# Shaping a minibinder against a flavin reductase-like protein

The target is a flavin reductase-like domain-containing protein from Pseudobutyrivibrio, possibly just one domain of it.

Target sequence: MHTFQPYPIDMLEWNPIQKVADEGIAIVAEADGVVNAMSSHNGGVGHMWGKNVVYGFLRNTRYTKELLDRSEYFSACFFDMNDKNNVQLMKVLDQLSGRNEDKLKLCHVNIEHALNAPYIDEANFIILCRKIAAVPMTENTILDEKILTENYTAKHLDDFHTMYIGEILDIRAR

Starting binder, 66 residues: MTEEDEKVVAEFKEAKRIYLADPNQSPKRTKELIALAFSALARLNGESDLEEGSEISLAELIEQLQ

Folding the sequences together gives this model.
């Protein structure tokens, strides 16, 4: 496995919408010596305040959100989803909690750091970020009634997302 | 359920029994238990019944299957 190398943003060849929708995105955060991660099919990249940014979305009940709220740096990680080990990892990151057990250790993955951000070494594409904004969603900010009902009424009752905006410090790929 | 499905479920149940007797398994064996649990769940229920973002424990995952 090759080491991570810088990946200039103007050489980006994949569609960020399809990447998040089809493969998913993992958010990795660290606070007080604890690293945790979660995955979802929510996210994006863009440009705001003169900066290239990541938009990450975490439900308010996610353990990773508690860590991210207390940290300055995070990463967005993507994996080769043709490898079934990575498919299982992304299921674990989505469905198991790191609150009462170290789920990253359960997955037998390695945590590394770059530019103060934690990341999962088994990723093949990483975005190293500094957290620059956190915007809680509420029922008043979700204007579409069907979206509100389907995502925040039944099994995830009132468990809204917070949007985190991360300044892209570097993009690396292997 | 096919013979292959029955084998995967049986392998999961044995791995679960070992884990419950001694949860202090190596990370490799725990990763294998998790893979078997997801495989067995898919075979018994057709697809995973776990809700996206469920945030459950490993113990809760392996108890989804009787």
């Amino acid at each position: 496995m090759h080491t991570f190398q810088p990946y200039p943003i103007d050489m980006l060849e994949w569609n960020p919408i399809q990447k998040v929708a089809d493969e998913g995105i993992a958010i990795v955060a660290e606070a007080d010596g604890v690293v945790n991660a979660m995955s979802s099919h929510n996210g994006g990249v863009g440009h705001m305040w003169g900066k290239n940014v990541v938009y990450g979305f975490l439900r308010n009940t996610r353990y990773t959100k508690e860590l991210l709220d207390r940290s300055e740096y995070f990463s967005a990680c993507f994996f080769d989803m043709n490898d079934k080990n990575n498919v299982q990892l992304m299921k674990v990151l989505d469905q198991l909690s790191g609150r009462n057990e170290d789920k990253l250790k359960l997955c037998h993955v390695n945590i590394e750091h770059a530019l103060n951000a934690p990341y999962i070494d088994e990723a093949n594409f990483i975005i190293l970020c500094r957290k620059i904004a956190a915007v809680p969603m509420t029922e008043n900010t979700i204007l579409d009634e069907k979206i509100l009902t389907e995502n925040y009424t039944a099994k995830h009752l009132d468990d809204f997302h917070t949007m985190y905006i991360g300044e892209i410090l570097d993009i690396r790929a292997r | 359920m096919t013979e292959e499905d029955e084998k995967v479920v049986a392998e999961f149940k044995e791995a679960k029994r070992i884990y419950l007797a001694d949860p202090n398994q190596s990370p490799k064996r725990t990763k294998e238990l998790i893979a078997l649990a997801f495989s067995a769940l898919a075979r018994l229920n057709g697809e995973s019944d776990l809700e996206e973002g469920s945030e459950i424990s490993l113990a809760e995952l392996i108890e989804q299957l009787q």

The site combines a helical surface, around target K91, Q95 and L106, with loops bearing R62, S97, K155 and H156. The binder meets it mainly through its second helix and the loop that follows. All structures and binding effects here are model predictions, and experiments might show something different.

Each variant is built on the best design so far, the incumbent, and compared with it.

## 1. T30A+F38W

Put simply, T30A+F38W is predicted to make the binder stick less tightly. In the starting design, T30 rests against target L106 and F38 against target K91, but the model cannot place the variant reliably. Alanine may leave a gap, or tryptophan may be too bulky; the pair cannot tell us which. Neither is kept.

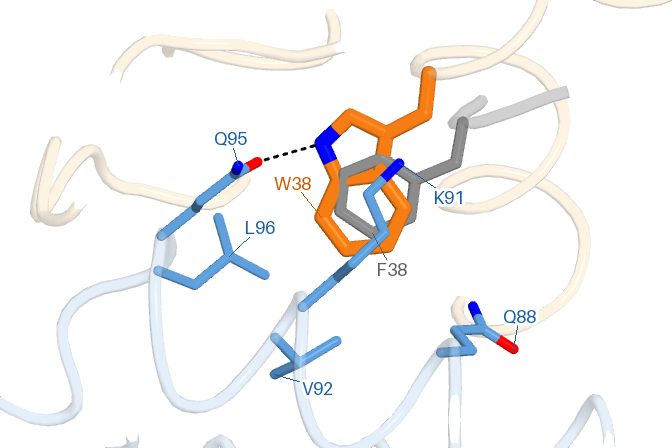
F38W near target Q88, K91, V92, Q95 and L96, with the old side chain gray, the new one orange and target residues blue. The close-ups each come from a single predicted structure, whose polar contacts are dashed; the text counts only contacts that most of the models share.

## 2. P27G

Introducing P27G leaves the predicted affinity about where it was. Proline, on helix 2, only grazes target K105, L106 and H108, and glycine just brushes L106. There seems to be little contact to lose in this pose, and the starting design remains the incumbent.

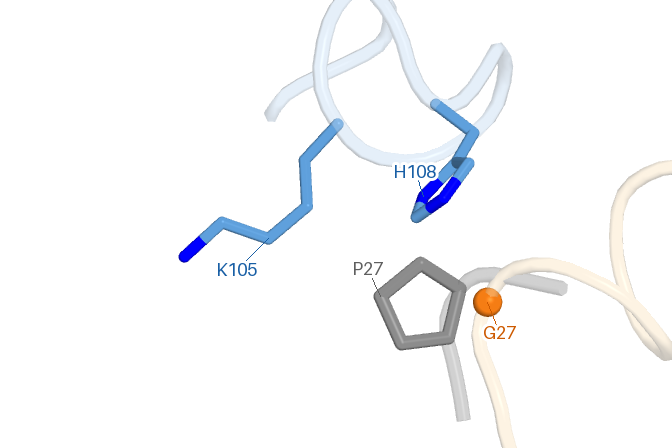
P27G beside target K105 and H108.

## 3. K28E+F38L

K28E+F38L is likely to be strongly beneficial for binding. K28 has no stable partner, whereas E28 lies against target N85. Leucine at 38 keeps the contact with target K91 and adds V92 and Q95. Elsewhere, binder K31 settles against target L89 and C107, and binder E32 forms a salt bridge with target K84, although the binder's E51 hydrogen bond to H156 and L58 contact with L106 disappear.

A smaller hydrophobic residue may let helix 2 seat better, and glutamate may suit a surface bearing target lysines. The credit cannot be divided, and both are carried forward.

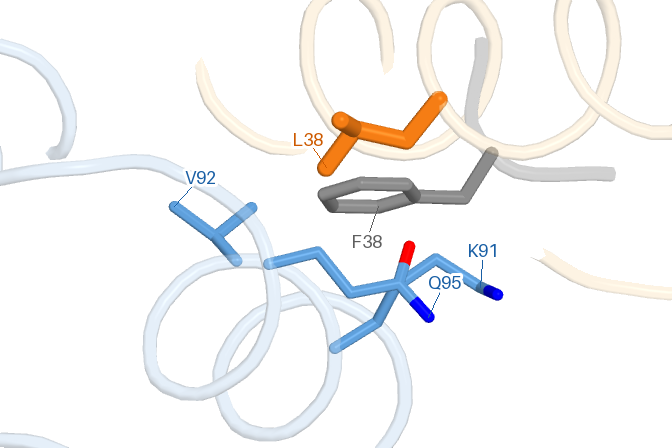
F38L with target K91, V92 and Q95, the old binder superimposed on the new pose.

## 4. I56V

With I56V, the binder is expected to hold on much as before. This loop residue loses its side-chain contact with target L96 but retains its backbone hydrogen bonds to Q95 and S97, while binder L50 gains a backbone hydrogen bond to Q95. The main chain probably does most of the work at 56. The incumbent keeps isoleucine.

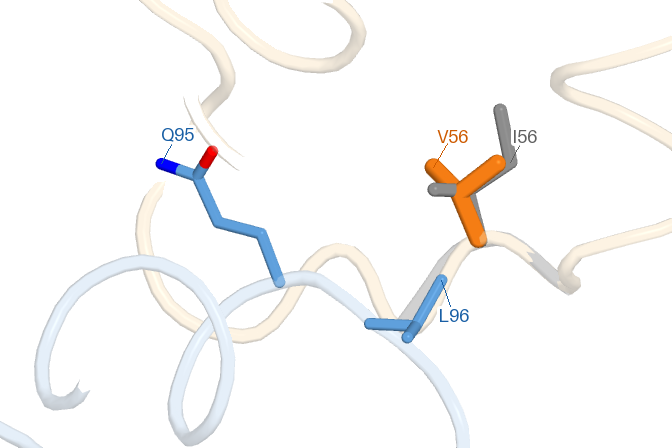
I56V next to target Q95 and L96.

## 5. E32Q+I34Y

Introducing E32Q+I34Y lowers the predicted affinity. Neutral glutamine still lies against target Q88 but gives up the salt bridge to K84. Isoleucine at 34 sits firmly on target V92, whereas tyrosine only skims V92 and L106, suggesting that its ring fits this hydrophobic patch poorly. Either change could be responsible, and both are dropped.

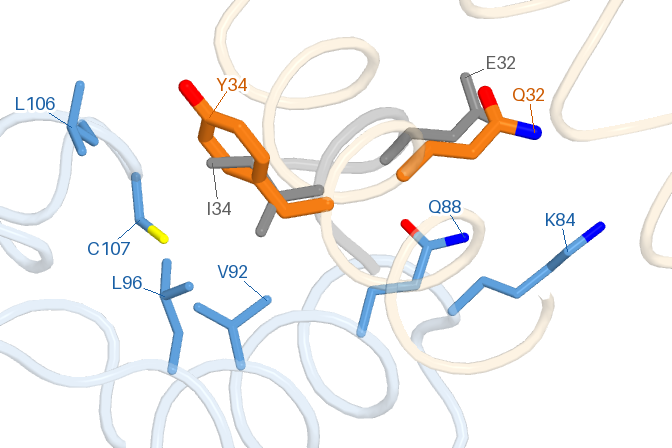
I34Y and E32Q among target K84, Q88, V92, L96, L106 and C107.

## 6. P27G

On the K28E+F38L background, P27G is likely to benefit binding. Proline now presses against target H108, while glycine makes only light contact with C107 and H108. Binder T30 gains contact with target L106 and binder K31 a hydrogen bond to N85, though binder L38 loses V92.

Removing the ring may let this end of the helix settle more comfortably. That would explain why the substitution makes no difference in variant 2, where proline is scarcely in contact. G27 joins the incumbent.

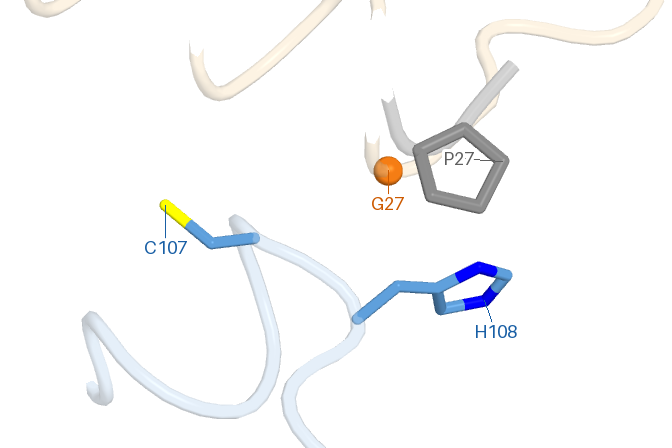
P27G beside target C107 and H108.

## 7. K31Q

K31Q is predicted to loosen the binder's grip. Lysine, in helix 2, hydrogen-bonds to target N85 and lies along L89 and C107. Glutamine keeps those neighbors and adds Q88, but bonds to the backbone of N85 instead. The binder also loses its T30 contact with L106 and its E55 hydrogen bonds to the backbones of Y63 and Q95. Lysine's length or charge may help hold the pose, and it stays.

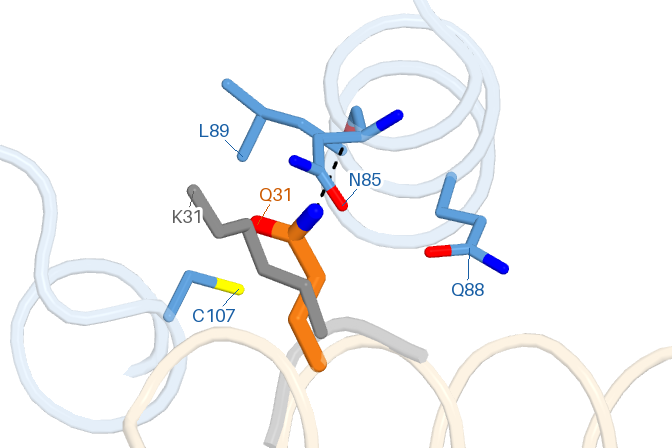
K31Q with target N85, Q88, L89 and C107.

## 8. I34V

Introducing I34V sharply lowers the predicted affinity. Isoleucine spans target V92 and L96, but valine, one carbon smaller, reaches only V92. Binder E32 also loses target K84 and Q88, and binder D49 its hydrogen bond to Q95, despite new contacts elsewhere. The same trimming is tolerated at 56, so this side chain appears to matter far more in seating the binder. I34 is retained.

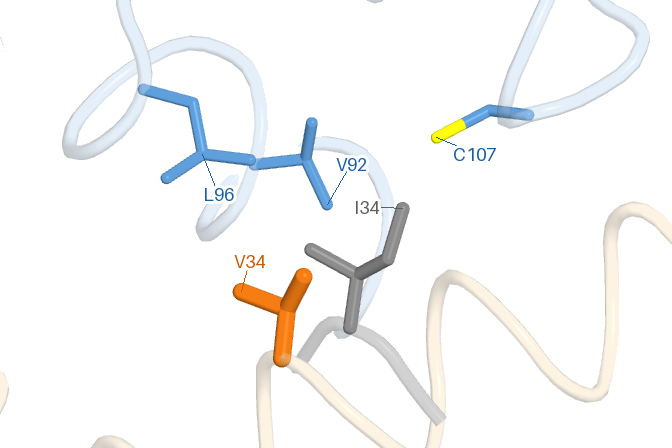
I34V facing target V92, L96 and C107.

## 9. G27Q

G27Q is likely to be very detrimental to binding. Glutamine makes fuller contact than glycine, lying against target K105 and H108, but the binder's K31 hydrogen bond to N85 and E32 salt bridge to K84 both vanish. A side chain here probably props the helix away from better interactions, consistent with the gain from removing proline in variant 6. Glycine stays.

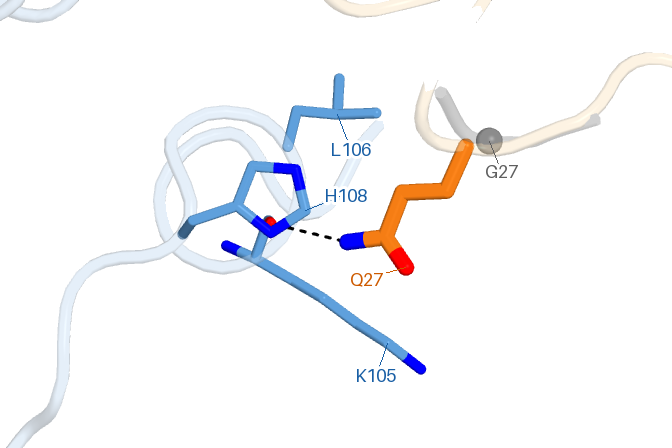
G27Q near target K105, L106 and H108, the old binder superimposed on the new pose.

## 10. L38R

Put simply, L38R is predicted to make the binder stick far less tightly. Leucine lies against target K91 and Q95; with arginine, no trustworthy binding arrangement emerges. A long, positive side chain plausibly both crowds the target helix and repels K91. The incumbent is unchanged.

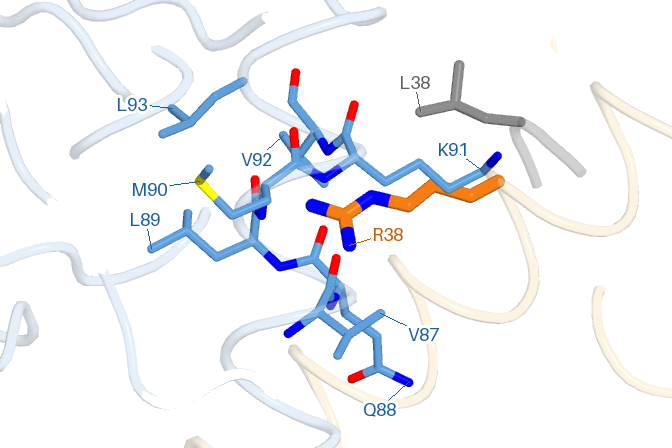
L38R beside target residues V87 through L93, the variant superimposed on the earlier design's pose.

## 11. K31N

Introducing K31N reduces the computed affinity. Asparagine touches target C107 and hydrogen-bonds to its backbone, but loses lysine's contacts with N85 and L89. Binder T30 again leaves target L106. Both neutral amides fall short of lysine, which suggests that position 31 needs reach, positive charge or both. Asparagine is not kept.

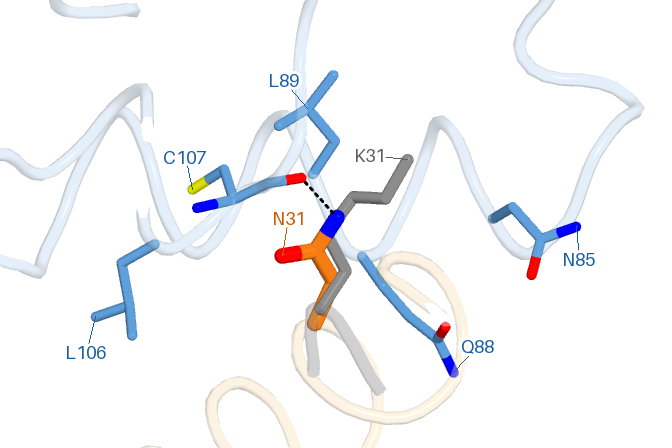
K31N with target N85, Q88, L89, L106 and C107.

## 12. D49H+E51W

D49H+E51W is likely to harm binding substantially. In the binder's loop, D49 makes a salt bridge to target K91 and a hydrogen bond to Q95, while histidine finds no lasting partner. Tryptophan at 51 lies against target K155 and H156 but forfeits glutamate's salt bridge to K155. Binder E32 loses K84 as well. Added aromatic surface seems a poor exchange for charge pairing, though the individual costs are unknown. Both are discarded.

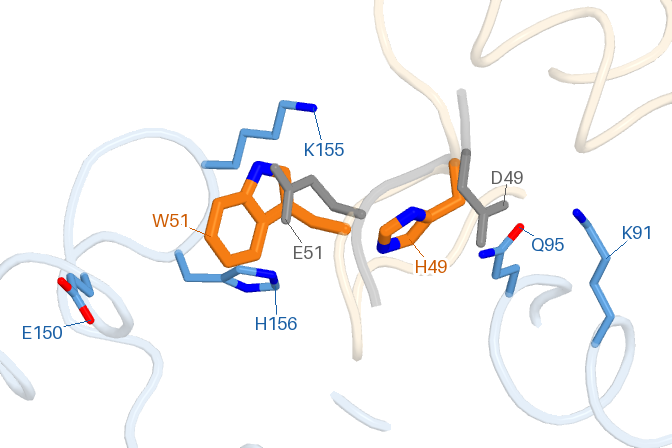
E51W and D49H near target K91, Q95, E150, K155 and H156.

## 13. G53Q+E55V

With G53Q+E55V, the binder is expected to stick less tightly. Glutamine at 53 touches target Q95 but loses glycine's backbone hydrogen bond to D94. Valine at 55 still lies against target R62 and S97, yet lacks glutamate's salt bridge to R62 and the hydrogen bonds to the backbones of Y63 and Q95. The loop may depend on glycine's flexibility, glutamate's carboxylate or both, and it is left as it was.

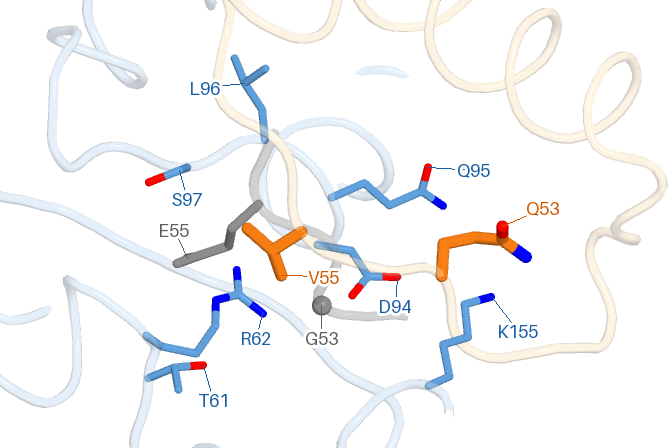
E55V and G53Q with target T61, R62, D94, Q95, L96, S97 and K155.

## 14. K31R

Introducing K31R raises the predicted affinity. Arginine preserves lysine's hydrogen bond to target N85 and its contacts with L89 and C107. It adds hydrogen bonds to the backbones of C107 and H108 and a salt bridge to E122. Its longer reach and broad, charged guanidinium group probably let it join partners that lysine and the amides cannot span.

Binder E52 also gains a salt bridge to target R62. The binder's E32 bridge to K84 and L38 contact with K91 disappear, so neither seems indispensable. R31 is carried forward.

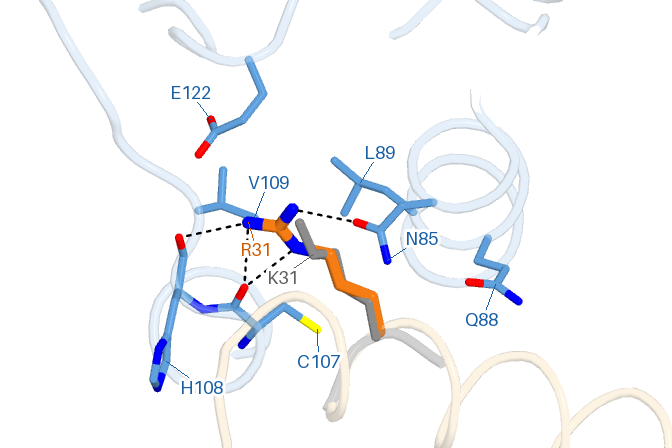
K31R among target N85, Q88, L89, C107, H108, V109 and E122.

## 15. D49P+S57D

D49P+S57D is likely to be detrimental to binding. Proline gives up aspartate's bonds to target K91 and Q95. At 57, serine only brushes target L96 and S97, while aspartate hydrogen-bonds to N100. Between these positions, binder E52 loses its salt bridge to R62 and binder E55 its backbone bond to Q95. Proline may distort the loop, but its effect is not isolated. Neither substitution is adopted.

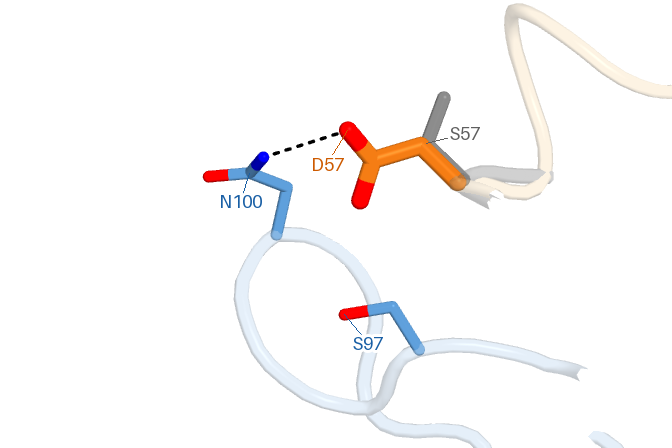
S57D beside target S97 and N100.

## 16. E28D+D49A

Put simply, E28D+D49A is predicted to weaken binding greatly. The shorter acid at 28 still touches and hydrogen-bonds to target N85, but binder R31 loses its own bond to that residue. Alanine at 49 replaces neither of aspartate's bonds to target K91 and Q95, and binder E52 loses its salt bridge to R59. The variants that replace D49 all fare worse, which implicates it, though each carries a second substitution. The incumbent stands.

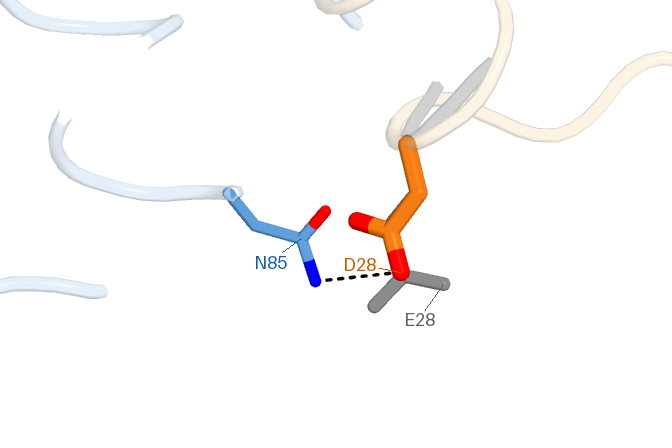
E28D next to target N85.

## 17. I34M

Introducing I34M markedly lowers the predicted affinity. Isoleucine fits against target V92, L96 and L106, whereas methionine only glances off these and C107. In the loop, binder E52 loses its salt bridges to target R59 and R62. Since valine also does poorly, hydrophobicity alone seems insufficient: the patch appears to need both isoleucine's size and its branched shape. Methionine is not kept.

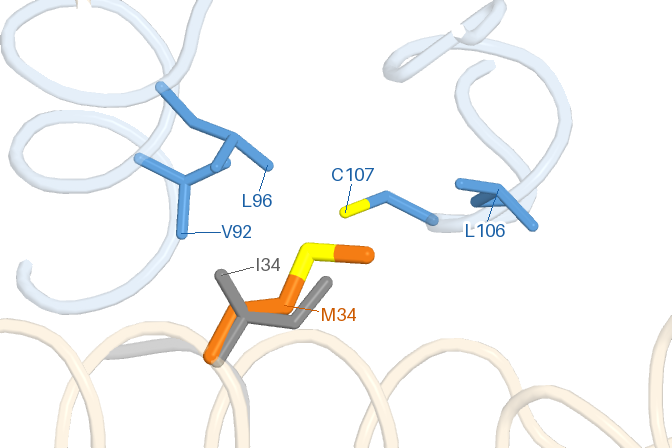
I34M facing target V92, L96, L106 and C107.

## What this target wants from a binder

The best design is variant 14, carrying P27G+K28E+K31R+F38L. It is predicted to bind far better than the starting design, and its interface is modelled with confidence.

Final sequence: MTEEDEKVVAEFKEAKRIYLADPNQSGERTRELIALALSALARLNGESDLEEGSEISLAELIEQLQ

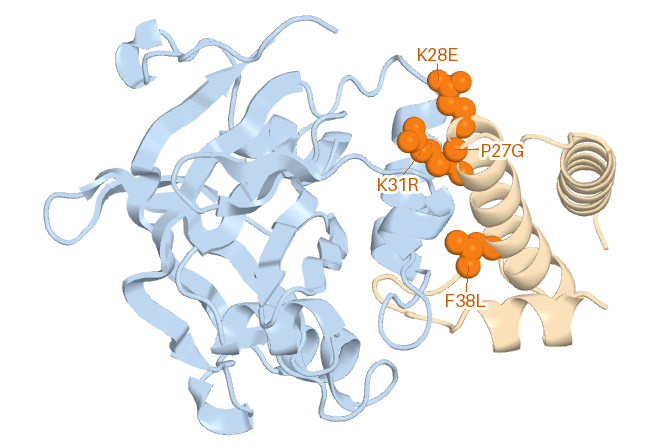
The final complex, with the target pale blue, the binder pale orange and the side chains that differ from the start as orange spheres.

On binder helix 2, the predictions favor closely fitted aliphatic residues: isoleucine at 34 against target V92, L96 and L106, and leucine at 38 against V92 and Q95. They favor a long, positive side chain at 31, best of all arginine, linking target N85, C107, H108 and E122. Glycine suits 27, where space appears tight. Glutamate at 28, beside target N85, belongs to the favored design, although its benefit is never separated from that of L38.

In the binder's loop, they favor keeping the acids that face positive target residues: D49 with K91, E51 near K155, and E52 and E55 with R62. Backbone hydrogen bonds from binder G53, E55 and I56 secure the target's D94 to S97 stretch, and position 56 accepts valine too. The evidence for the acids and G53 comes from contacts and paired substitutions, so it is less direct.

The predictions argue against glutamine at 27, neutral amides at 31, smaller or more flexible side chains at 34, arginine at 38, and trading the loop's charge pairs for extra surface contact.